The binder, a nanobody, covers a largely acidic surface of a TIGR03089 family protein from Brevibacterium. Aspartates and glutamates from several stretches of the chain meet there, alongside exposed backbone groups and a few nonpolar side chains. All structures and binding outcomes here come from computational prediction, and none has been measured in an experiment.

The target sequence, which may be one domain of the protein: MRTYLAALAELRRPVLRWEGPDGASLELTGPVLANWAHKAHGLLADSEVGPDLDLGIVDSAGLHWRALTGALAAWSLGACVRIVADEEPQSGWAALASEHRAEDPVTHSADEVFVFPIAPLALSVDAPVDTIDYATALRTHPDEAPVGALASVSFGDAATTESAAFAGLTEQAPAASDSHSTEVVVTEAPRSTTEWGRVLAGLLHGLVVLRQVD

The starting nanobody: EVQLVESGGGLVQPGGSLTLSCAASGFPYRVRYMAWYRQAPGKKRELVAYIKGTSKTIYMDSVKGRFTISRDNAKNSVYLQMNSLRAEDTAVYYCAKFRPNGNYLDESYIDYWGQGTLVTVSS

In silico complex, binder last:
Amino acid sequence: MRTYLAALAELRRPVLRWEGPDGASLELTGPVLANWAHKAHGLLADSEVGPDLDLGIVDSAGLHWRALTGALAAWSLGACVRIVADEEPQSGWAALASEHRAEDPVTHSADEVFVFPIAPLALSVDAPVDTIDYATALRTHPDEAPVGALASVSFGDAATTESAAFAGLTEQAPAASDSHSTEVVVTEAPRSTTEWGRVLAGLLHGLVVLRQVD
Amino acid sequence: EVQLVESGGGLVQPGGSLTLSCAASGFPYRVRYMAWYRQAPGKKRELVAYIKGTSKTIYMDSVKGRFTISRDNAKNSVYLQMNSLRAEDTAVYYCAKFRPNGNYLDESYIDYWGQGTLVTVSS
Repeated sequence: MRTYLAALAELRRPVLRWEGPDGASLELTGPVLANWAHKAHGLLADSEVGPDLDLGIVDSAGLHWRALTGALAAWSLGACVRIVADEEPQSGWAALASEHRAEDPVTHSADEVFVFPIAPLALSVDAPVDTIDYATALRTHPDEAPVGALASVSFGDAATTESAAFAGLTEQAPAASDSHSTEVVVTEAPRSTTEWGRVLAGLLHGLVVLRQVD
Repeated sequence: EVQLVESGGGLVQPGGSLTLSCAASGFPYRVRYMAWYRQAPGKKRELVAYIKGTSKTIYMDSVKGRFTISRDNAKNSVYLQMNSLRAEDTAVYYCAKFRPNGNYLDESYIDYWGQGTLVTVSS
């Protein structure tokens, strides 16, 4: 993970675009995305996210850019990243939930709950009692964190887990020089090695577009 | 309408045992940050045991190995099993709920206190 985030931080171009249902959008460069991942590492570490506490993303069908920052951070802590619909994970887990799912029954089954706003530039969210406003809390953490070395990453849904070598997820041939605007469009949250591989390689070699559909 | 209700206090002989219970009622969510405090006559209130999530526990040194904090998520309740009780364990015991990510050593991070239950350890 340290080498991946360092490589990402050298890409002084947009690597991520989020497109909301109402025409809202946001682009993040490599350094900006890496900085958010480092802040999230510190925040999730405070809640003991790691090998014994998974991160569960509780969002709509897509993947929000704030949820992606959480996924990168959770892997840097050695945690499994799960896409959670309505079934709670069997393991201990912390929820990273959109504001629209913050009060769902599955979200309240988590040992810790972080809530993020949908609006791309929001500084805060109306988080329920006994939950953490992810947007506000992230800003209290430094841009640099002690990131562990990772040989593999783990991901899945509530019931299933896959593991893949981290280098294998990011090793794709660069696009030809005549395809400088290679886009990886994501409309549904990644759950498999192939899907996460497209995202992680896309951040390094192209532009990942996270598109929220109504 | 939300409240913490302690029970299980009483008189017990040295070397005896008690189980304290704390029910978190009226909360529309699972309460995650719970602690037992105690206050002996003429002393400051002090942390006894803390539980975060399902299994992460902290104890003051004087009770380690004798006291066990646990929780029942279905009942939204926290327990303190007290074994090998000593006269110095005599105190009013309070259940408390912390804010998320609050400083566990700072009582200003506590959102709710129970009314307390008296434990007397005496011959």

In the starting design, the binder's CDR1 loop lies against target residues 108 to 112, Val129 and Asp130. CDR2 reaches target Glu48, and CDR3 meets target Ser47 and residues 130 to 132. Each round makes one or more replacements in the reference, the best design so far, and is judged against it.

Round 1 puts tyrosine in place of Lys52, a CDR2 residue that only grazes target Asp46, Ser47, Glu48 and Glu112. The variant is predicted to bind less tightly than the reference and is dropped. It has no reliable bound arrangement, so its contacts are unknown. Tyrosine may offer too little in return for a positive charge near three acidic side chains.

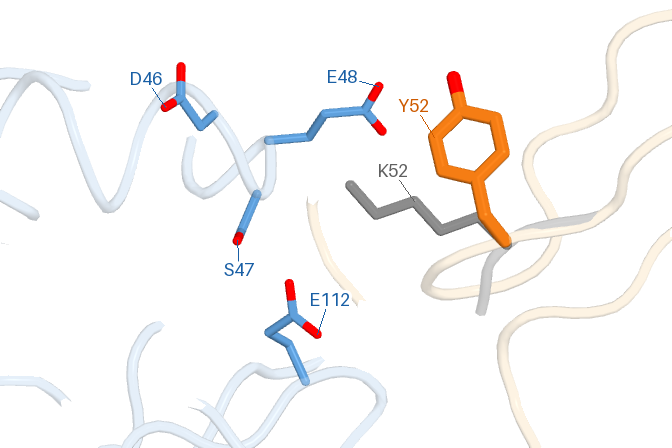
Tyrosine in place of binder Lys52, laid onto the earlier design's pose, with the old side chain gray, the new one orange and target Asp46, Ser47, Glu48 and Glu112 blue. In every panel, a dashed line is a polar contact in that particular model; the text counts only contacts that most of the models share.

Round 2 tries asparagine in place of Arg32 in CDR1. The arginine hydrogen-bonds to the backbone of target His108 and Ala110 and rests against Asp111. The predicted effect on binding is unfavorable, and Arg32 stays. The variant cannot be placed on the target with confidence. Asparagine can donate hydrogen bonds, but it is neutral and probably too short to reach the same backbone groups.

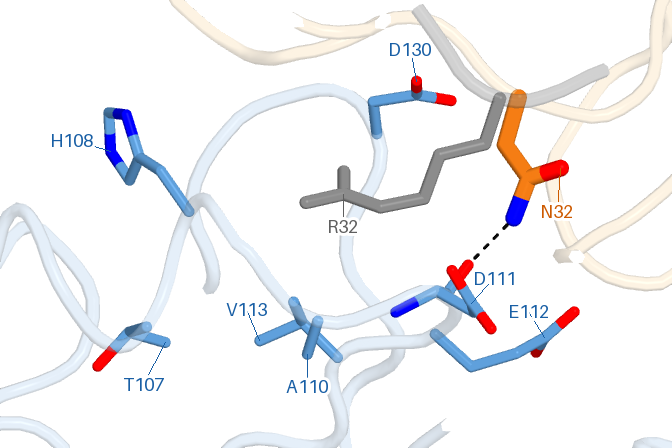
Asparagine in place of binder Arg32, with target His108, Ala110, Asp111 and Asp130.

Round 3 puts threonine in place of Arg32, the same binder residue that bonds to the target's backbone. The computed call is worse, so the reference stands. No dependable pose emerges. A short, branched side chain with one hydroxyl is unlikely to bridge target His108 and Ala110 as arginine's guanidinium group can.

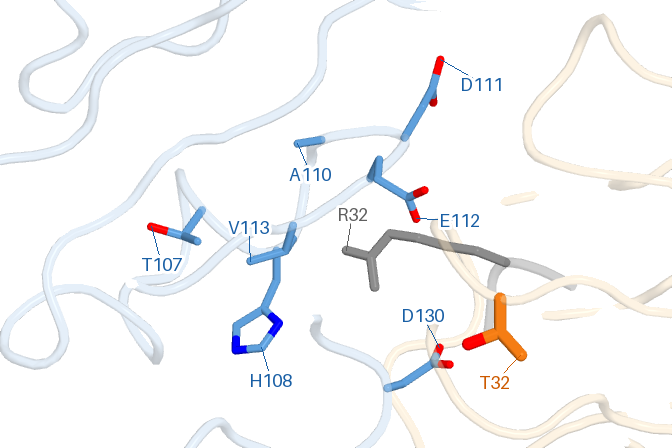
Threonine in place of binder Arg32, laid onto the earlier design's pose, with target His108, Ala110, Asp111 and Asp130.

Round 4 tests histidine in place of Arg32, again the binder's link to target His108, Ala110 and Asp111. Set against the reference, its modelled binding is inferior, and it is discarded. Its position on the target is uncertain too. Histidine has nitrogen donors but is shorter than arginine and mostly uncharged, which suggests that this site needs reach, charge or both.

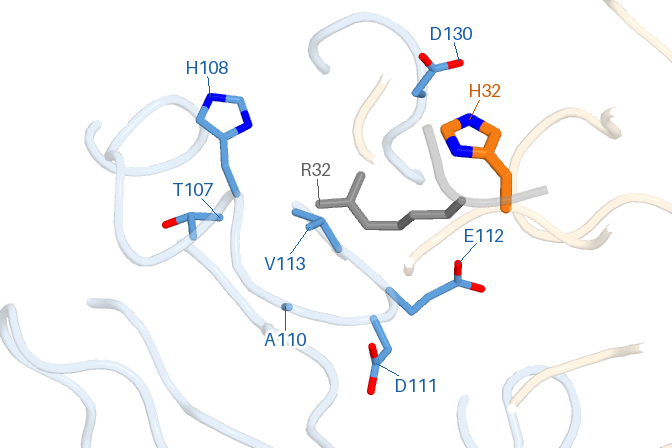
Histidine in place of binder Arg32, with target His108, Ala110, Asp111 and Asp130.

Round 5 makes two replacements in the binder, arginine in place of Tyr33 and arginine in place of Lys52. The CDR1 tyrosine lies against target Glu112 and hydrogen-bonds to it, while the lysine makes only glancing contact around target Glu48. The variant is expected to bind more tightly and becomes the reference.

Binder Arg33 forms a salt bridge with target Glu112, and binder Arg52 lies against target Glu48 and forms another. Binder Asn101 also gains a backbone hydrogen bond to target Glu112. Better pairing with the acidic surface is the likely reason, though the credit cannot be divided between the two replacements.

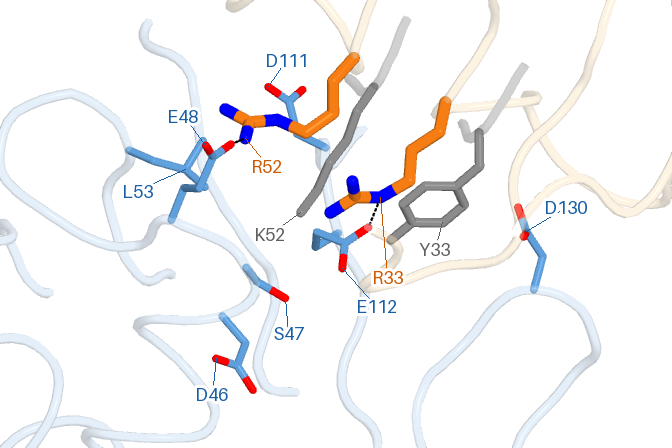
Arginines in place of binder Tyr33 and Lys52, with target Ser47, Glu48, Asp111 and Glu112.

Round 6 puts tyrosine in place of Arg52, the binder residue now paired with target Glu48. The replacement is predicted to have an unfavorable effect and is not kept. The tyrosine hydrogen-bonds to the backbone of target Ser47 and to Glu112, against which it also rests. Its position no longer supplies a salt bridge, however, and binder Asn101 loses its contact with target Asp46 and its bond to Glu112. The new contacts apparently do not repay these losses.

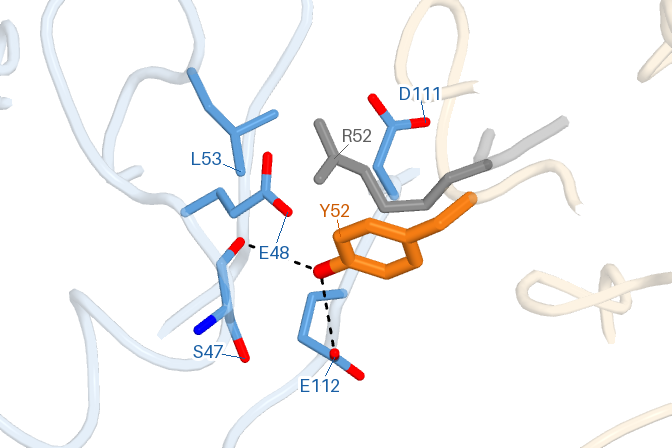
Tyrosine in place of binder Arg52, with target Ser47, Glu48, Leu53, Asp111 and Glu112.

Round 7 combines phenylalanine in place of Tyr29 in CDR1 with leucine in place of Asn101 in CDR3. The tyrosine sits against target His108 and Pro128. The asparagine touches target Asp46 and Ile132, hydrogen-bonds to Ser47 and makes a backbone bond to Glu112. The prediction is far worse, and neither replacement is carried forward.

No convincing complex is obtained. Both replacements remove polar groups, and leucine's side chain cannot hydrogen-bond to target Ser47, but either change could be responsible.

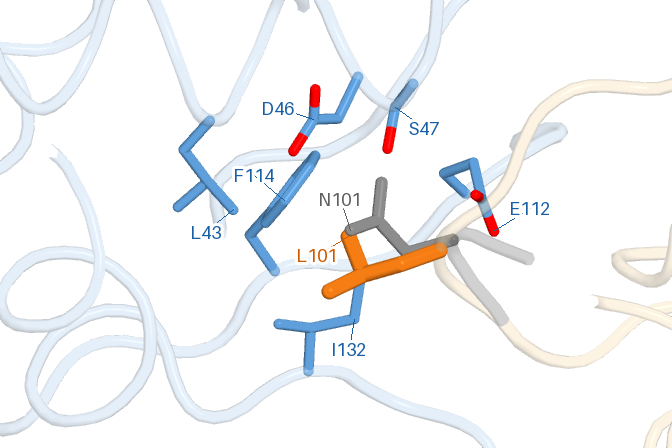
Leucine in place of binder Asn101, with target Leu43, Asp46, Ser47, Glu112 and Ile132.

Round 8 gives the binder isoleucine in place of Arg32 and glutamate in place of Lys56. In this reference the arginine bonds to target His108, Ala110 and Asp130, with a salt bridge to the last, and the CDR2 lysine forms a salt bridge with target Glu48. Compared with the reference, predicted binding is far inferior, and the pair is dropped.

The variant has no trustworthy pose. Removing two salt bridges and setting a negative charge near target Glu48 plausibly explains the result, although the share of each replacement is unknown.

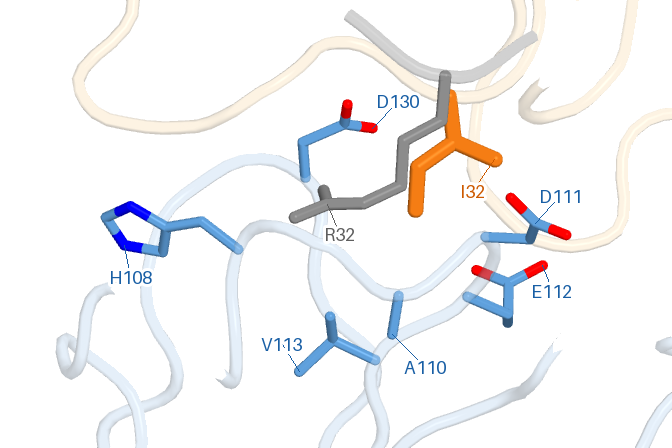
Isoleucine in place of binder Arg32, with target His108, Ala110, Asp111 and Asp130.

Round 9 alters CDR2, with glutamate in place of Gly53 and glycine in place of Ser55. The original glycine just brushes target Asp111, and the serine hydrogen-bonds to it. The variant is predicted to bind less tightly, leaving the reference unchanged.

Binder Glu53 makes a backbone hydrogen bond to target Asp111, while binder Gly55 has no lasting contact. Binder Arg52 and Thr54 gain contacts with target Asp111 and Gly92 respectively, but binder Lys56 loses its salt bridge to target Glu48. That loss, the added charge or a change in loop flexibility might outweigh the gains.

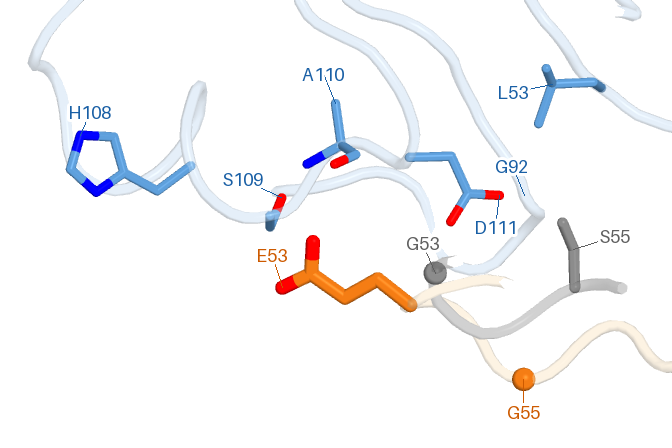
Glutamate in place of binder Gly53 and glycine in place of binder Ser55, with target Leu53, Gly92 and Asp111.

Round 10 puts glutamate in place of Arg33, the binder's salt-bridge partner for target Glu112. The computed effect is strongly unfavorable, and the arginine is retained. No bound arrangement can be assigned with confidence. Reversing the charge probably turns an attraction into repulsion between two carboxylates.

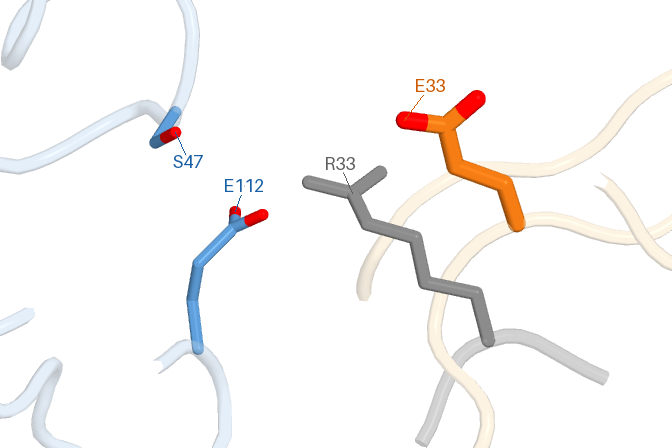
Glutamate in place of binder Arg33, with target Ser47 and Glu112.

Round 11 pairs phenylalanine in place of Tyr29 with tyrosine in place of Asn101. The first binder position contacts target His108 and Pro128, and the second target Asp46, Ser47, Glu112 and Ile132. The modelled call is far worse, so both are discarded.

The variant's placement is again unreliable. An aromatic ring may fit poorly where the small amide sits, but this round shares Phe29 with round 7, so the missing hydroxyl at binder position 29 could also explain both results.

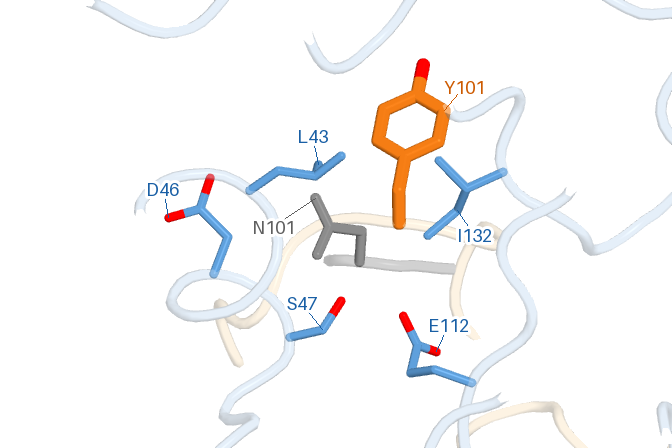
Tyrosine in place of binder Asn101, laid onto the earlier design's pose, with target Leu43, Asp46, Ser47, Glu112 and Ile132.

Round 12 tries tyrosine in place of Arg30 in CDR1. The arginine forms a salt bridge with target Glu88 and leans on Ser109. Set against the reference, the variant's predicted binding is superior, and it becomes the new reference.

Binder Tyr30 only skims target Asp130, while its neighbour Tyr29 gains a hydrogen bond to target Glu103. The loop may settle more favorably, but the contacts do not clearly explain why giving up a salt bridge helps.

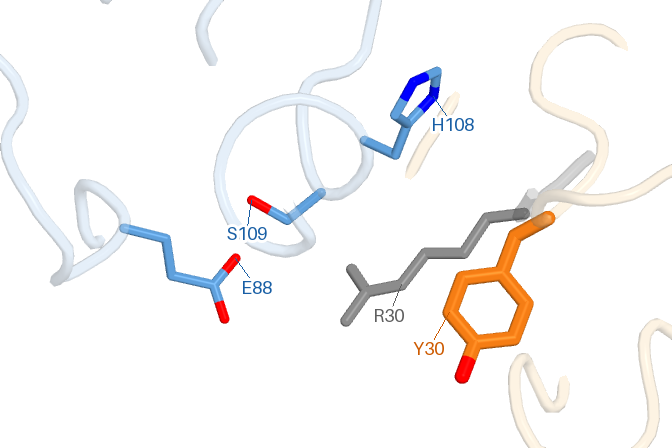
Tyrosine in place of binder Arg30, with target Glu88, His108 and Ser109.

Round 13 puts tryptophan in place of Arg52. This binder arginine now forms salt bridges with target Glu48 and Asp111 and touches Leu53. The variant is expected to bind about as well as the reference, which stays as it is.

The tryptophan lies against target Glu48, Leu53 and Asp111 and hydrogen-bonds to the backbone of Asp111. Binder Tyr29 loses its bond to target Glu103, and binder Thr54 and Ser55 lose theirs to target Asp111. Broad packing by the indole seems to compensate, so a positive charge does not appear essential here.

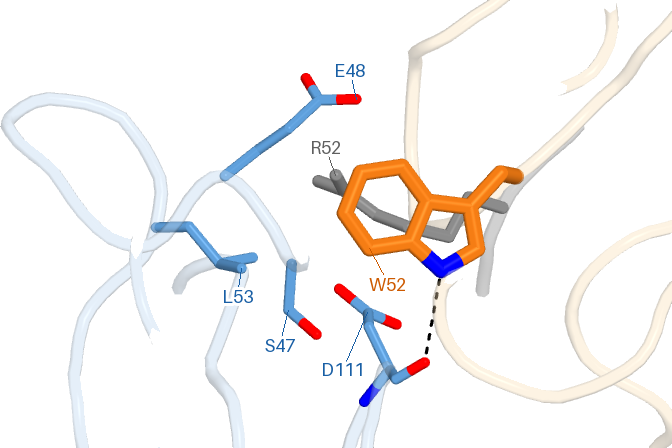
Tryptophan in place of binder Arg52, with target Ser47, Glu48, Leu53 and Asp111.

Round 14 returns to tyrosine in place of Arg52, this time with the binder arginine bridging target Glu48 and Asp111. The predicted effect is unfavorable, and Arg52 remains. The tyrosine bonds to the backbone of target Ser47 and rests on Glu48, while binder Tyr29 and Ser55 lose their bonds to target Glu103 and Asp111 respectively. Its smaller ring lacks tryptophan's contacts with target Leu53 and Asp111, and probably cannot make up for the salt bridges.

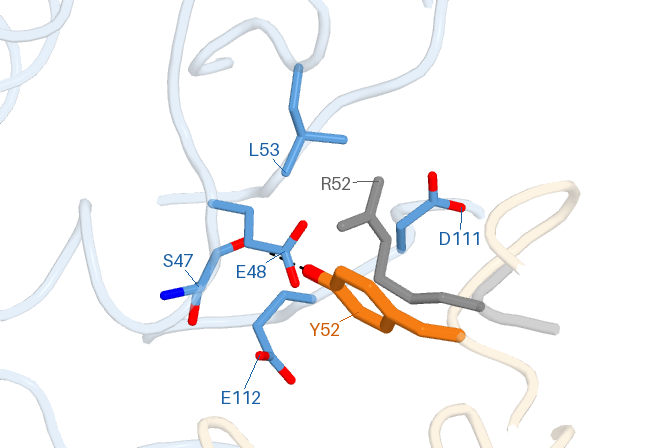
Tyrosine in place of binder Arg52, with target Ser47, Glu48, Leu53, Asp111 and Glu112.

Round 15 puts aspartate in place of Thr54, a CDR2 residue with a backbone hydrogen bond to target Asp111. The computed call is better, and the variant becomes the reference.

Binder Asp54 rests against target Gly92, close to the like charge of target Asp111. Binder Arg33 trades its salt bridge to target Glu112 for one to Glu48, bonds to the backbone of target Ser47 and contacts Asp111. Binder Ser55 loses its bond to target Asp111, and binder Lys56 its bridge to target Glu48. Since neighbouring negative charges should repel, the benefit may be indirect, through the repositioning of binder Arg33.

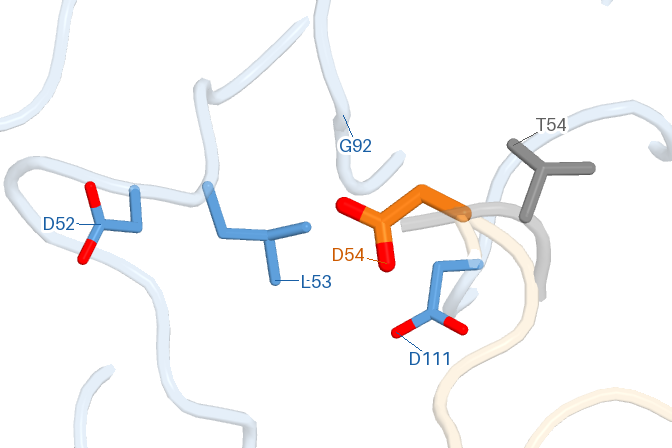
Aspartate in place of binder Thr54, with target Asp52, Leu53, Gly92 and Asp111.

This variant is the best design overall, carrying tyrosine in place of Arg30, arginine in place of both Tyr33 and Lys52, and aspartate in place of Thr54. It is predicted to bind far better than the starting nanobody, with moderate confidence in the modelled interface.

The final sequence: EVQLVESGGGLVQPGGSLTLSCAASGFPYYVRRMAWYRQAPGKKRELVAYIRGDSKTIYMDSVKGRFTISRDNAKNSVYLQMNSLRAEDTAVYYCAKFRPNGNYLDESYIDYWGQGTLVTVSS

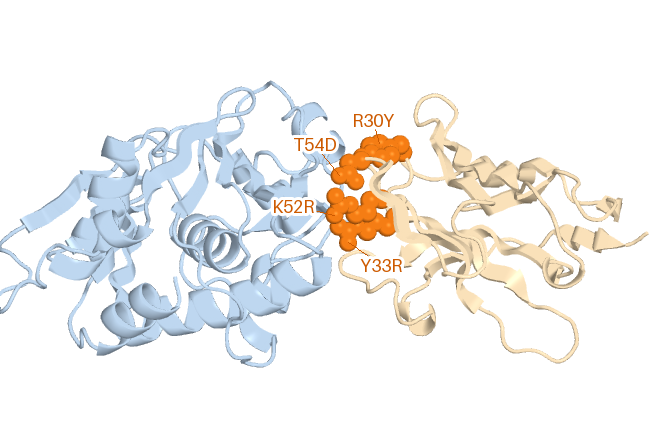
The whole final complex, with the target pale blue, the binder pale orange and the side chains that differ from the start as orange spheres.

The predictions favor a binder that meets this target's carboxylates and exposed backbone with long, positively charged side chains. Binder Arg32 is the clearest case: it bonds to the backbone of target His108, Ala110 and Asp130 and pairs with the charge of Asp130, and asparagine, threonine and histidine all fall short of it. Arginines at binder positions 33 and 52 engage the area around target Glu48 and Asp111, with tryptophan an even alternative at 52. In the final model, binder Tyr50 bonds to target Glu48, binder Lys56 and Lys97 pair with target Asp52 and Asp130 respectively, and binder Pro100 covers target residues 130 to 132, though none of these is tested alone.

Positive charge is not favored everywhere, since tyrosine is preferred to arginine at binder position 30, and aspartate to threonine at 54. The predictions argue against a shorter side chain at binder position 32, glutamate at 33 and tyrosine at 52. On the weaker evidence of paired replacements, they also favor keeping the binder's Tyr29, Gly53, Ser55 and Lys56, along with the small, polar Asn101 beside target Ser47.